# A helical minibinder on the strands of pyridoxamine 5'-phosphate oxidase

The surface we are looking at belongs to pyridoxamine 5'-phosphate oxidase. It is built mostly from beta strands, with loops along the edge, and an 82-residue minibinder lays two helices across it.

Here is the target: MTTPSASSPSVARMVELVREESLRLLASVSMGRVGFTHQALPVIRPVNHLVTDNGDIVIRTHAGAALLTSASASEVVVYEADRIDEDTHTGWSVMVTGKASRVTDPQVLSRYHVELTPWVNRDMEYVVRIKAELVAGYRLTR

And here is the starting binder: FPNLERQLEIVIRLANEQLKDGVSIEDALGLAGMVLAHLAEMDYLVNGGDPKVLELVGEAAERVDEIAEEHRKEQEKRAKKQ

This is the structural model for those sequences.
């Protein structure tokens, strides 16, 4: 926890966000970080994402082999995105936890390929859907 | 604390599902631990640290540990059938 500096006129505070607002904020940025455990160690990878109409997170990642090492192993991940103004120390952070699965339907892949920008199935990239089962969002306000 | 209780039940369920799906005990406990620690830390930052929240998070951690121990015992039984 960081106390405000003498140059700040007010103390920022954290406010918990409800699910709908958290997912809306997550959808307002295009980049975040997927976190998971691999061989007992935490791993974090920056990725581009989309938020679907029903609130799932779709990402493209080269980390798919480590994240999906067996049919079901490493199925649960965390996904975080934020926007915090470094000068005012206001903004938000959203963390999603849920099951991750590989997207394999060609029509679904074609849609996400266009929206997530480029090229992949042949470059060993995976399209992964993360179900937003747990959503924890926070806002720093003045 | 109904939102927190719901979140904790999700953590417990996801940990159990990971173990049933063959995720190692270490990976399942590691992920659950990170999420539980995050929830407790956010309560400290938002509310100043309510002892009831720490109690609830601790109970969830204990439940996850119990599930992992049950899974470990089941693995040991299968190995002994060799």
């Amino acid at each position: 926890m960081t106390t405000p500096s003498a140059s700040s006129p007010s103390v920022a505070r954290m406010v918990e966000l409800v699910r709908e607002e958290s997912l809306r904020l997550l959808a307002s940025v295009s980049m975040g970080r997927v976190g998971f455990t691999h061989q007992a160690l935490p791993v974090i990878r920056p990725v581009n994402h989309l938020v679907t109409d029903n609130g799932d997170i779709v990402i493209r990642t080269h980390a798919g082999a480590a994240l999906l090492t067996s049919a079901s192993a490493s199925e649960v991940v965390v996904y975080e995105a934020d926007r915090i103004d470094e000068d005012t120390h206001t903004g938000w952070s959203v963390m999603v936890t849920g099951k991750a699965s590989r997207v394999t339907d060609p029509q679904v892949l074609s849609r996400y390929h266009v929206e997530l920008t480029p090229w992949v199935n042949r470059d060993m990239e995976y399209v992964v859907r993360i179900k937003a089962e747990l959503v924890a969002g926070y806002r720093l306000t003045r | 604390f109904p939102n927190l209780e719901r979140q904790l039940e999700i953590v417990i369920r996801l940990a159990n599902e990971q173990l049933k799906d063959g995720v190692s005990i270490e990976d399942a406990l590691g992920l659950a631990g990170m999420v539980l620690a995050h929830l407790a830390e956010m309560d400290y930052l938002v509310n100043g640290g309510d002892p009831k929240v720490l109690e609830l998070v601790g109970e969830a951690a204990e439940r996850v540990d119990e599930i992992a121990e049950e899974h470990r015992k089941e693995q040991e039984k299968r190995a002994k059938k060799q």

All the structures are models, and every gain or loss in binding is a computed prediction that no experiment has checked.

At the start, the binder's helix 1 lies against the target's Val76, Lys99, Glu133 and Leu134. Helix 2 runs from the target's Thr37 past Met95 to Tyr138 and Met14. Each round makes one or two substitutions in the parent, meaning the best design so far, and is compared with it.

## Helix 1 and its neighbours on helix 2

We begin with I10V and L14V. The binder's Ile10 rests against the target's Glu133 and Leu134, and its Leu14 against Val76. The pair comes out far behind in the prediction, and the variant cannot be placed reliably on the target. Both side chains get shorter, which may leave gaps under the helix, but we cannot apportion the loss.

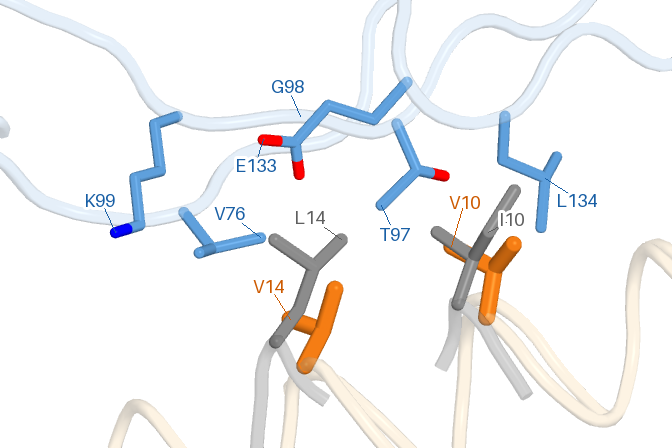
I10V and L14V near target Val76, Glu133 and Leu134, with old side chains in gray, new ones in orange and target residues in blue. Only one of the repeated predictions is pictured each time, with dashes for its possible hydrogen bonds; some don't hold up in repeat predictions, and the text doesn't count them.

Round 2 combines E17D and D27N. The binder's Glu17 forms a salt bridge with target Lys99, while Asp27 lies against target Thr37 and hydrogen-bonds to it and to the backbone of Ala40. This one comes out behind. Yet both new residues keep those contacts. Elsewhere, binder Met34 meets target Pro42, and binder Arg13 moves close to the similarly charged Lys99. That repulsion might contribute, but the contacts give no clear explanation.

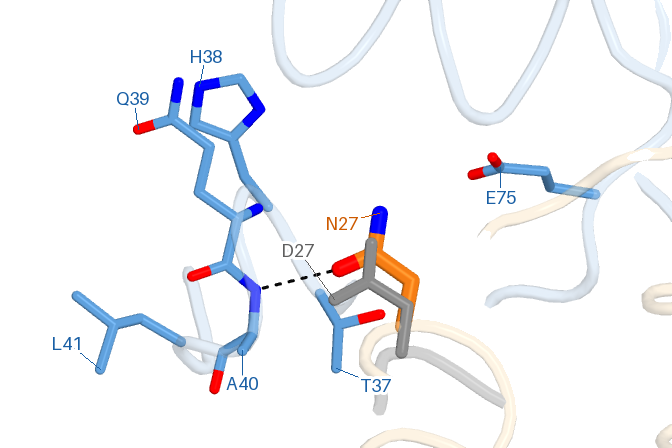
D27N beside the target stretch from Thr37 to Leu41.

Next come E17A and Y44K. Glu17 is the binder's partner for Lys99, and Tyr44 has no lasting contact with the target. The prediction puts the variant behind the parent. Ala17 only grazes Lys99, and Lys44 finds no partner. The lost salt bridge is a plausible cause, although the change at 44 could also affect the binder itself.

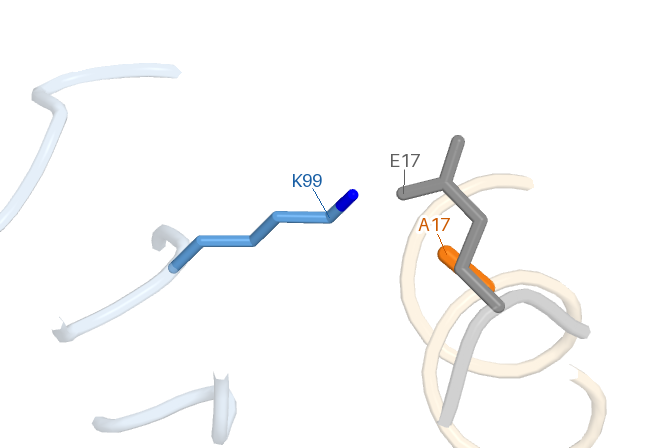
E17A opposite target Lys99.

In round 4 we have V11I and L39E. The binder's Val11 just brushes target Leu134, and Leu39 just brushes Ala136. Together they come out far behind. Ile11 now sits properly against Leu134, while Glu39 lightly touches Leu134 and Ala136, so added contact is no guarantee of progress. A carboxylate beside nonpolar groups may be costly, or the isoleucine may crowd the helices.

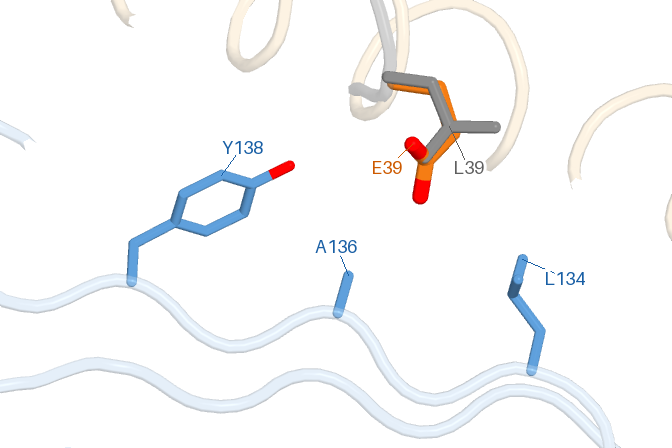
L39E near target Leu134, Ala136 and Tyr138.

Round 5 tries Q18L with Y44W. The binder's Gln18 leans on target Val76, and Tyr44 again has no steady partner. The predicted result falls far behind, with no dependable binding geometry. Leucine might seem a natural match for valine, but it gives up glutamine's ability to mix with water, and the bulky tryptophan may be the trouble instead.

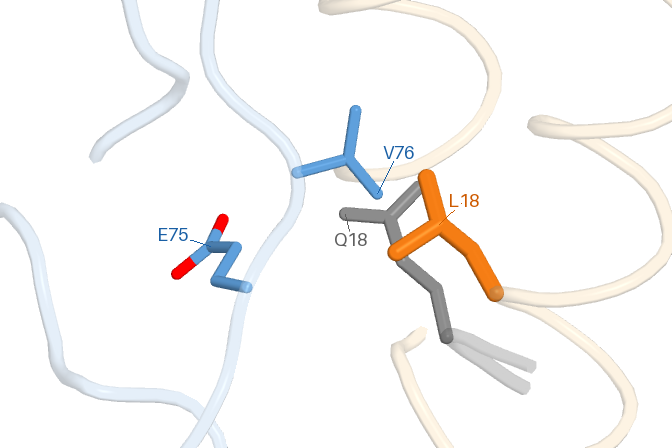
Q18L beside target Glu75 and Val76.

## Around the target's Val76

Now take L14K and D21V. The binder's Leu14 touches Val76, and Asp21 touches target Ser72 while sitting near the like charge of Glu75. This pair comes out far behind, and the model settles on no trustworthy placement. Any relief of repulsion at 21 is evidently not enough. Lysine at 14 would put a charge between nonpolar Val76 and positive Lys99, which seems unfavorable.

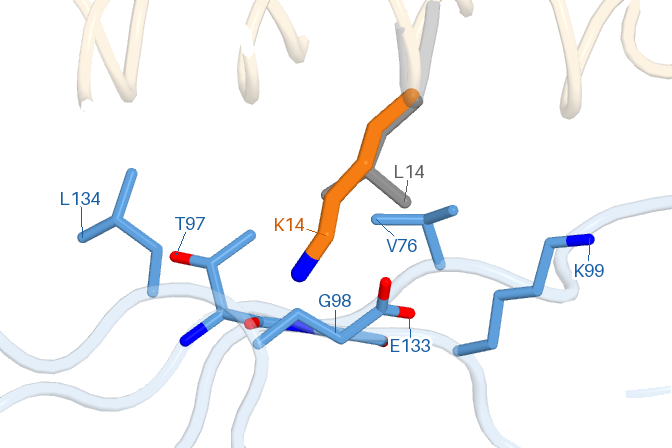
L14K overlaid on the parent's pose, among target Val76, Thr97, Lys99 and Glu133.

Round 7 makes L14A alone, trimming the side chain that reaches target Val76. It lands far behind the parent in the prediction, again without a reliable docked structure. Here we can assign the effect to one position. A methyl group is probably too small to fill the space that leucine occupies.

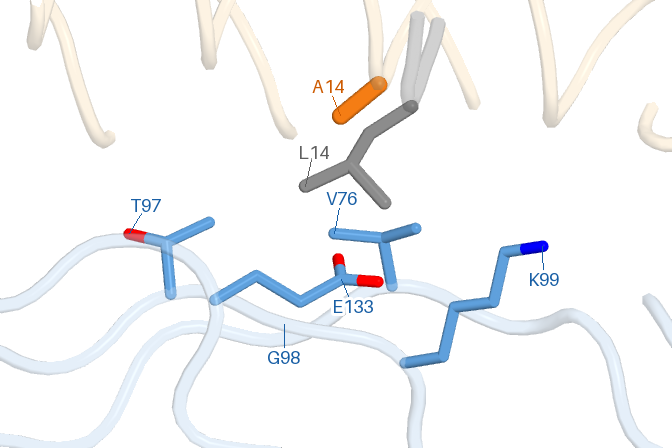
L14A facing target Val76, Thr97 and Lys99.

What about L14N, at the same contact with Val76? It comes out behind, though by less than alanine. Asn14 still lies against Val76 and adds a hydrogen bond to target Glu133. Asparagine roughly keeps leucine's shape, which may hold the helix in place, but the new bond apparently does not repay the loss of nonpolar surface. All the variants at 14 fit a preference for a leucine-sized hydrophobic group.

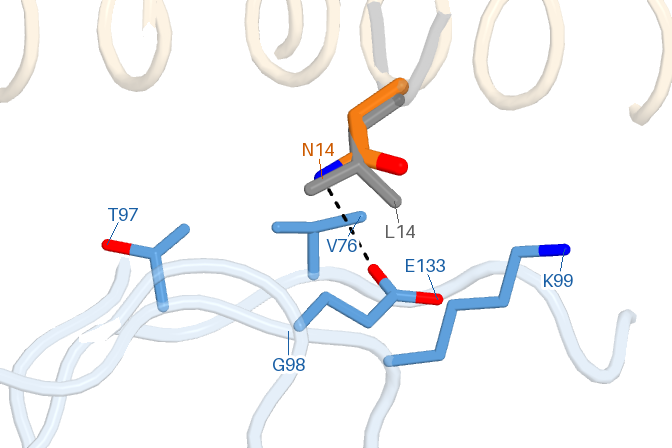
L14N with target Val76, Lys99 and Glu133.

## Along the strand carrying Leu134

Round 9 pairs Q7V with M34A. The binder's Gln7 rests on target Leu134 and hydrogen-bonds to the backbone of Val135, while Met34 skims Thr37 and Pro42. The prediction leaves this variant far behind, and its position on the target is uncertain. Valine's side chain cannot make that hydrogen bond, and alanine lacks methionine's reach. Either loss could be responsible.

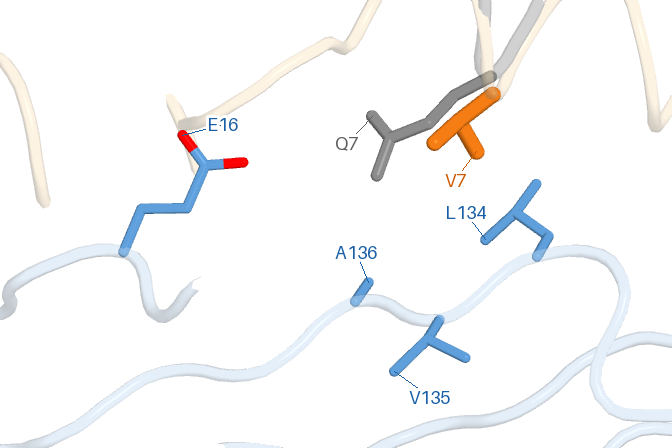
Q7V overlaid on the parent's pose, near target Glu16, Leu134 and Val135.

Then we have E17Q and V35F. Binder Glu17 holds the salt bridge to Lys99, and Val35 makes glancing contact with target Val78, Met95, Thr97 and Leu134. The variant comes out far behind, and no convincing complex emerges. Glutamine removes the charge, but I would also suspect the phenyl ring, which may not fit where valine is already close to the strands.

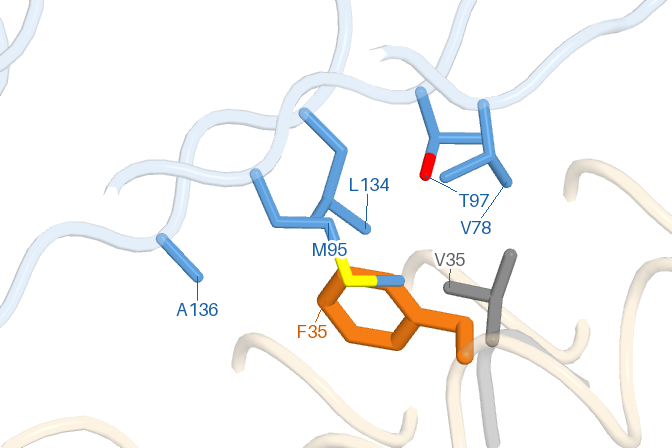
V35F over target Val78, Met95, Thr97 and Leu134.

## Helix 2 and the rim of the site

Round 11 is a single substitution, L45Q, at a binder leucine that touches target Met14. It comes out ahead in the prediction and becomes the parent. Gln45 still lies against Met14, so the contacts do not explain the gain. Perhaps this edge position suits a side chain that can touch methionine while offering a polar tip to water.

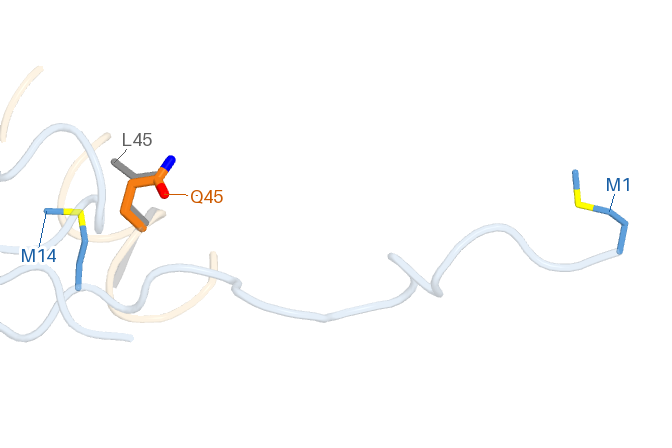
L45Q with target Met1 and Met14.

On that parent we try R13G and E26P. The binder's Arg13 has a salt bridge to target Glu133, and Glu26 only brushes Ala40. The two designs come out about level, so the parent stays. Gly13 has no lasting target contact, while Pro26 settles against Ala40. Either the salt bridge is worth little or the proline offsets its loss.

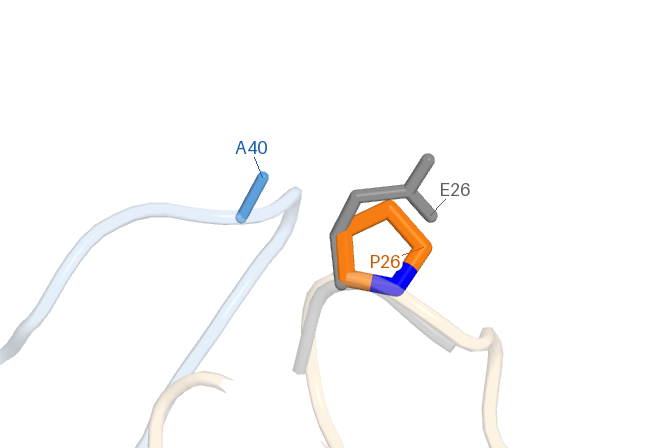
E26P next to target Ala40.

Round 13 brings H38Y and D43S. The binder's His38 lies on target Met95, and Asp43 has no regular partner. This pair comes out ahead, and both substitutions are carried forward. Tyr38 keeps Met95, adds contact with target Tyr138 and hydrogen-bonds to Ser93, while Ser43 grazes Tyr138. Binder Glu26 and Met34 also settle against target Ala40 and Phe36, respectively. A larger ring with a hydroxyl seems well suited to this mixed patch, although the serine may share the credit.

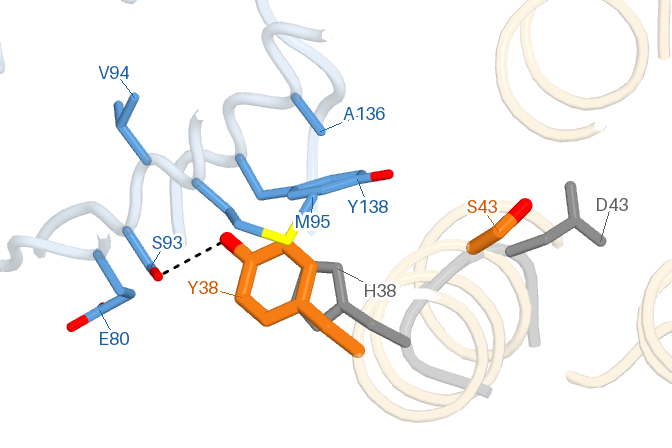
H38Y and D43S near target Ser93, Met95 and Tyr138.

## Across Glu133, Lys99 and Met95

With R13Q, we revisit the binder arginine that pairs with target Glu133. The prediction shows essentially no change, and the parent is kept. Gln13 holds no steady contact, and binder Leu14 loses a contact it has in this parent with target Lys99. Taken with the glycine result, this suggests the salt bridge adds little, perhaps because water competes well for both charges.

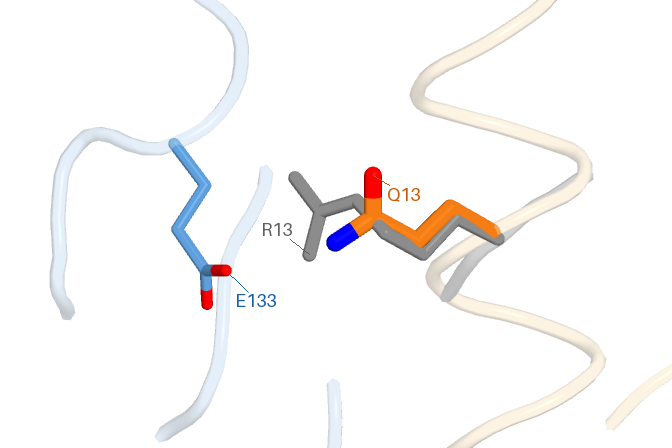
R13Q opposite target Glu133.

Round 15 makes E17W. In this parent, binder Glu17 bridges to target Lys99 but also sits near the negative Glu133. Tryptophan comes out about even and is not carried forward. Trp17 spreads over target Ser74, Val76 and Lys99. Binder Leu14 gains contact with Glu133, while Arg13 loses its bridge to it. Broad packing may stand in for the charge pair, something alanine and glutamine would be less able to do.

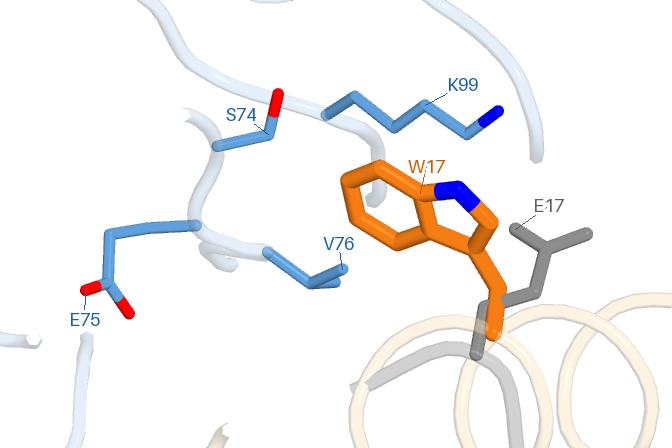
E17W against target Ser74, Val76 and Lys99.

Round 16 combines V35P and G48D. The binder's Val35 now rests on target Met95 and Thr97, and Gly48, in a loop, has no steady target contact. The variant comes out ahead in the prediction, and both substitutions stay. Pro35 touches Met95, and Asp48 remains without a partner. Binder Leu14 gains target Thr97, and Met34 gains Pro42 and Val78, while Glu26 lets go of Ala40. Compact proline may let the helices reseat, which would fit the suspicion that phenylalanine is too large, but its effect is not separated from that of Asp48.

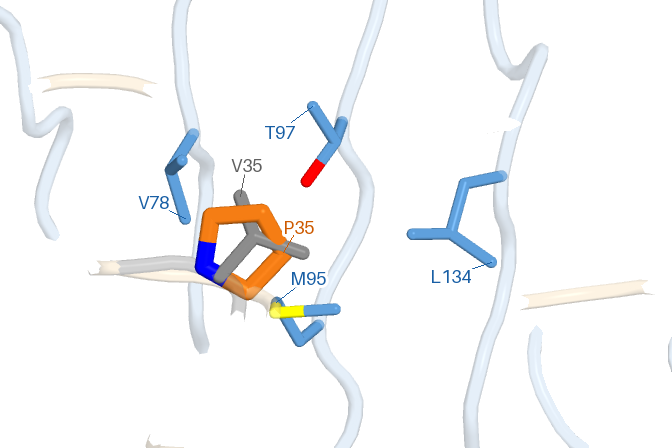
V35P over target Val78, Met95, Thr97 and Leu134.

## The whole interface

The best design overall is the one from round 16, carrying V35P, H38Y, D43S, L45Q and G48D. It comes out far ahead of the start in the prediction, with a confidently modelled interface in which binder Ser43 now hydrogen-bonds to target Tyr138.

Its sequence is: FPNLERQLEIVIRLANEQLKDGVSIEDALGLAGMPLAYLAEMSYQVNDGDPKVLELVGEAAERVDEIAEEHRKEQEKRAKKQ

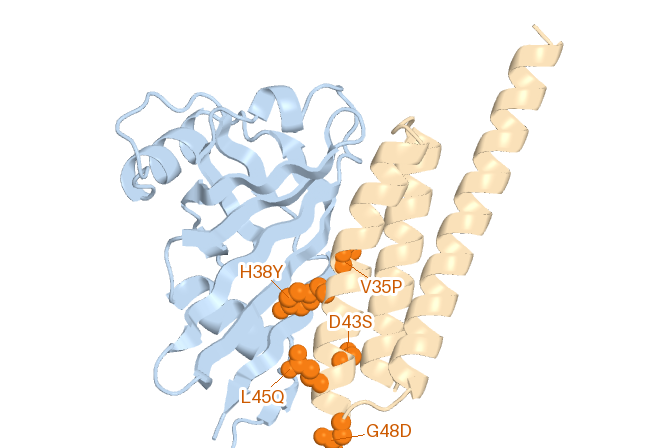
The final complex, with the target in pale blue, the binder in pale orange and side chains that differ from the start as orange spheres.

So what does this target want? On helix 1, the predictions most clearly favor leucine at binder position 14, against target Val76 and Thr97. Position 17 can meet Lys99 with either glutamate or a broad aromatic ring, and position 13 does not need its charge. Binder Gln7, Ile10 and Gln18 are prudent to keep, as are Asp27 and Met34 on helix 2, though each is changed only alongside another substitution.

Along helix 2, the favored designs have a compact residue at 35 over target Met95, a tyrosine at 38 reaching Ser93 and Tyr138, a small polar residue at 43, and glutamine at 45 beside Met14. Binder Leu31, Met42 and Val46 supply further nonpolar contact but are untested. The predictions argue against shrinking Leu14 or making it polar and, less certainly, against a large ring at 35 or a negative charge at 39.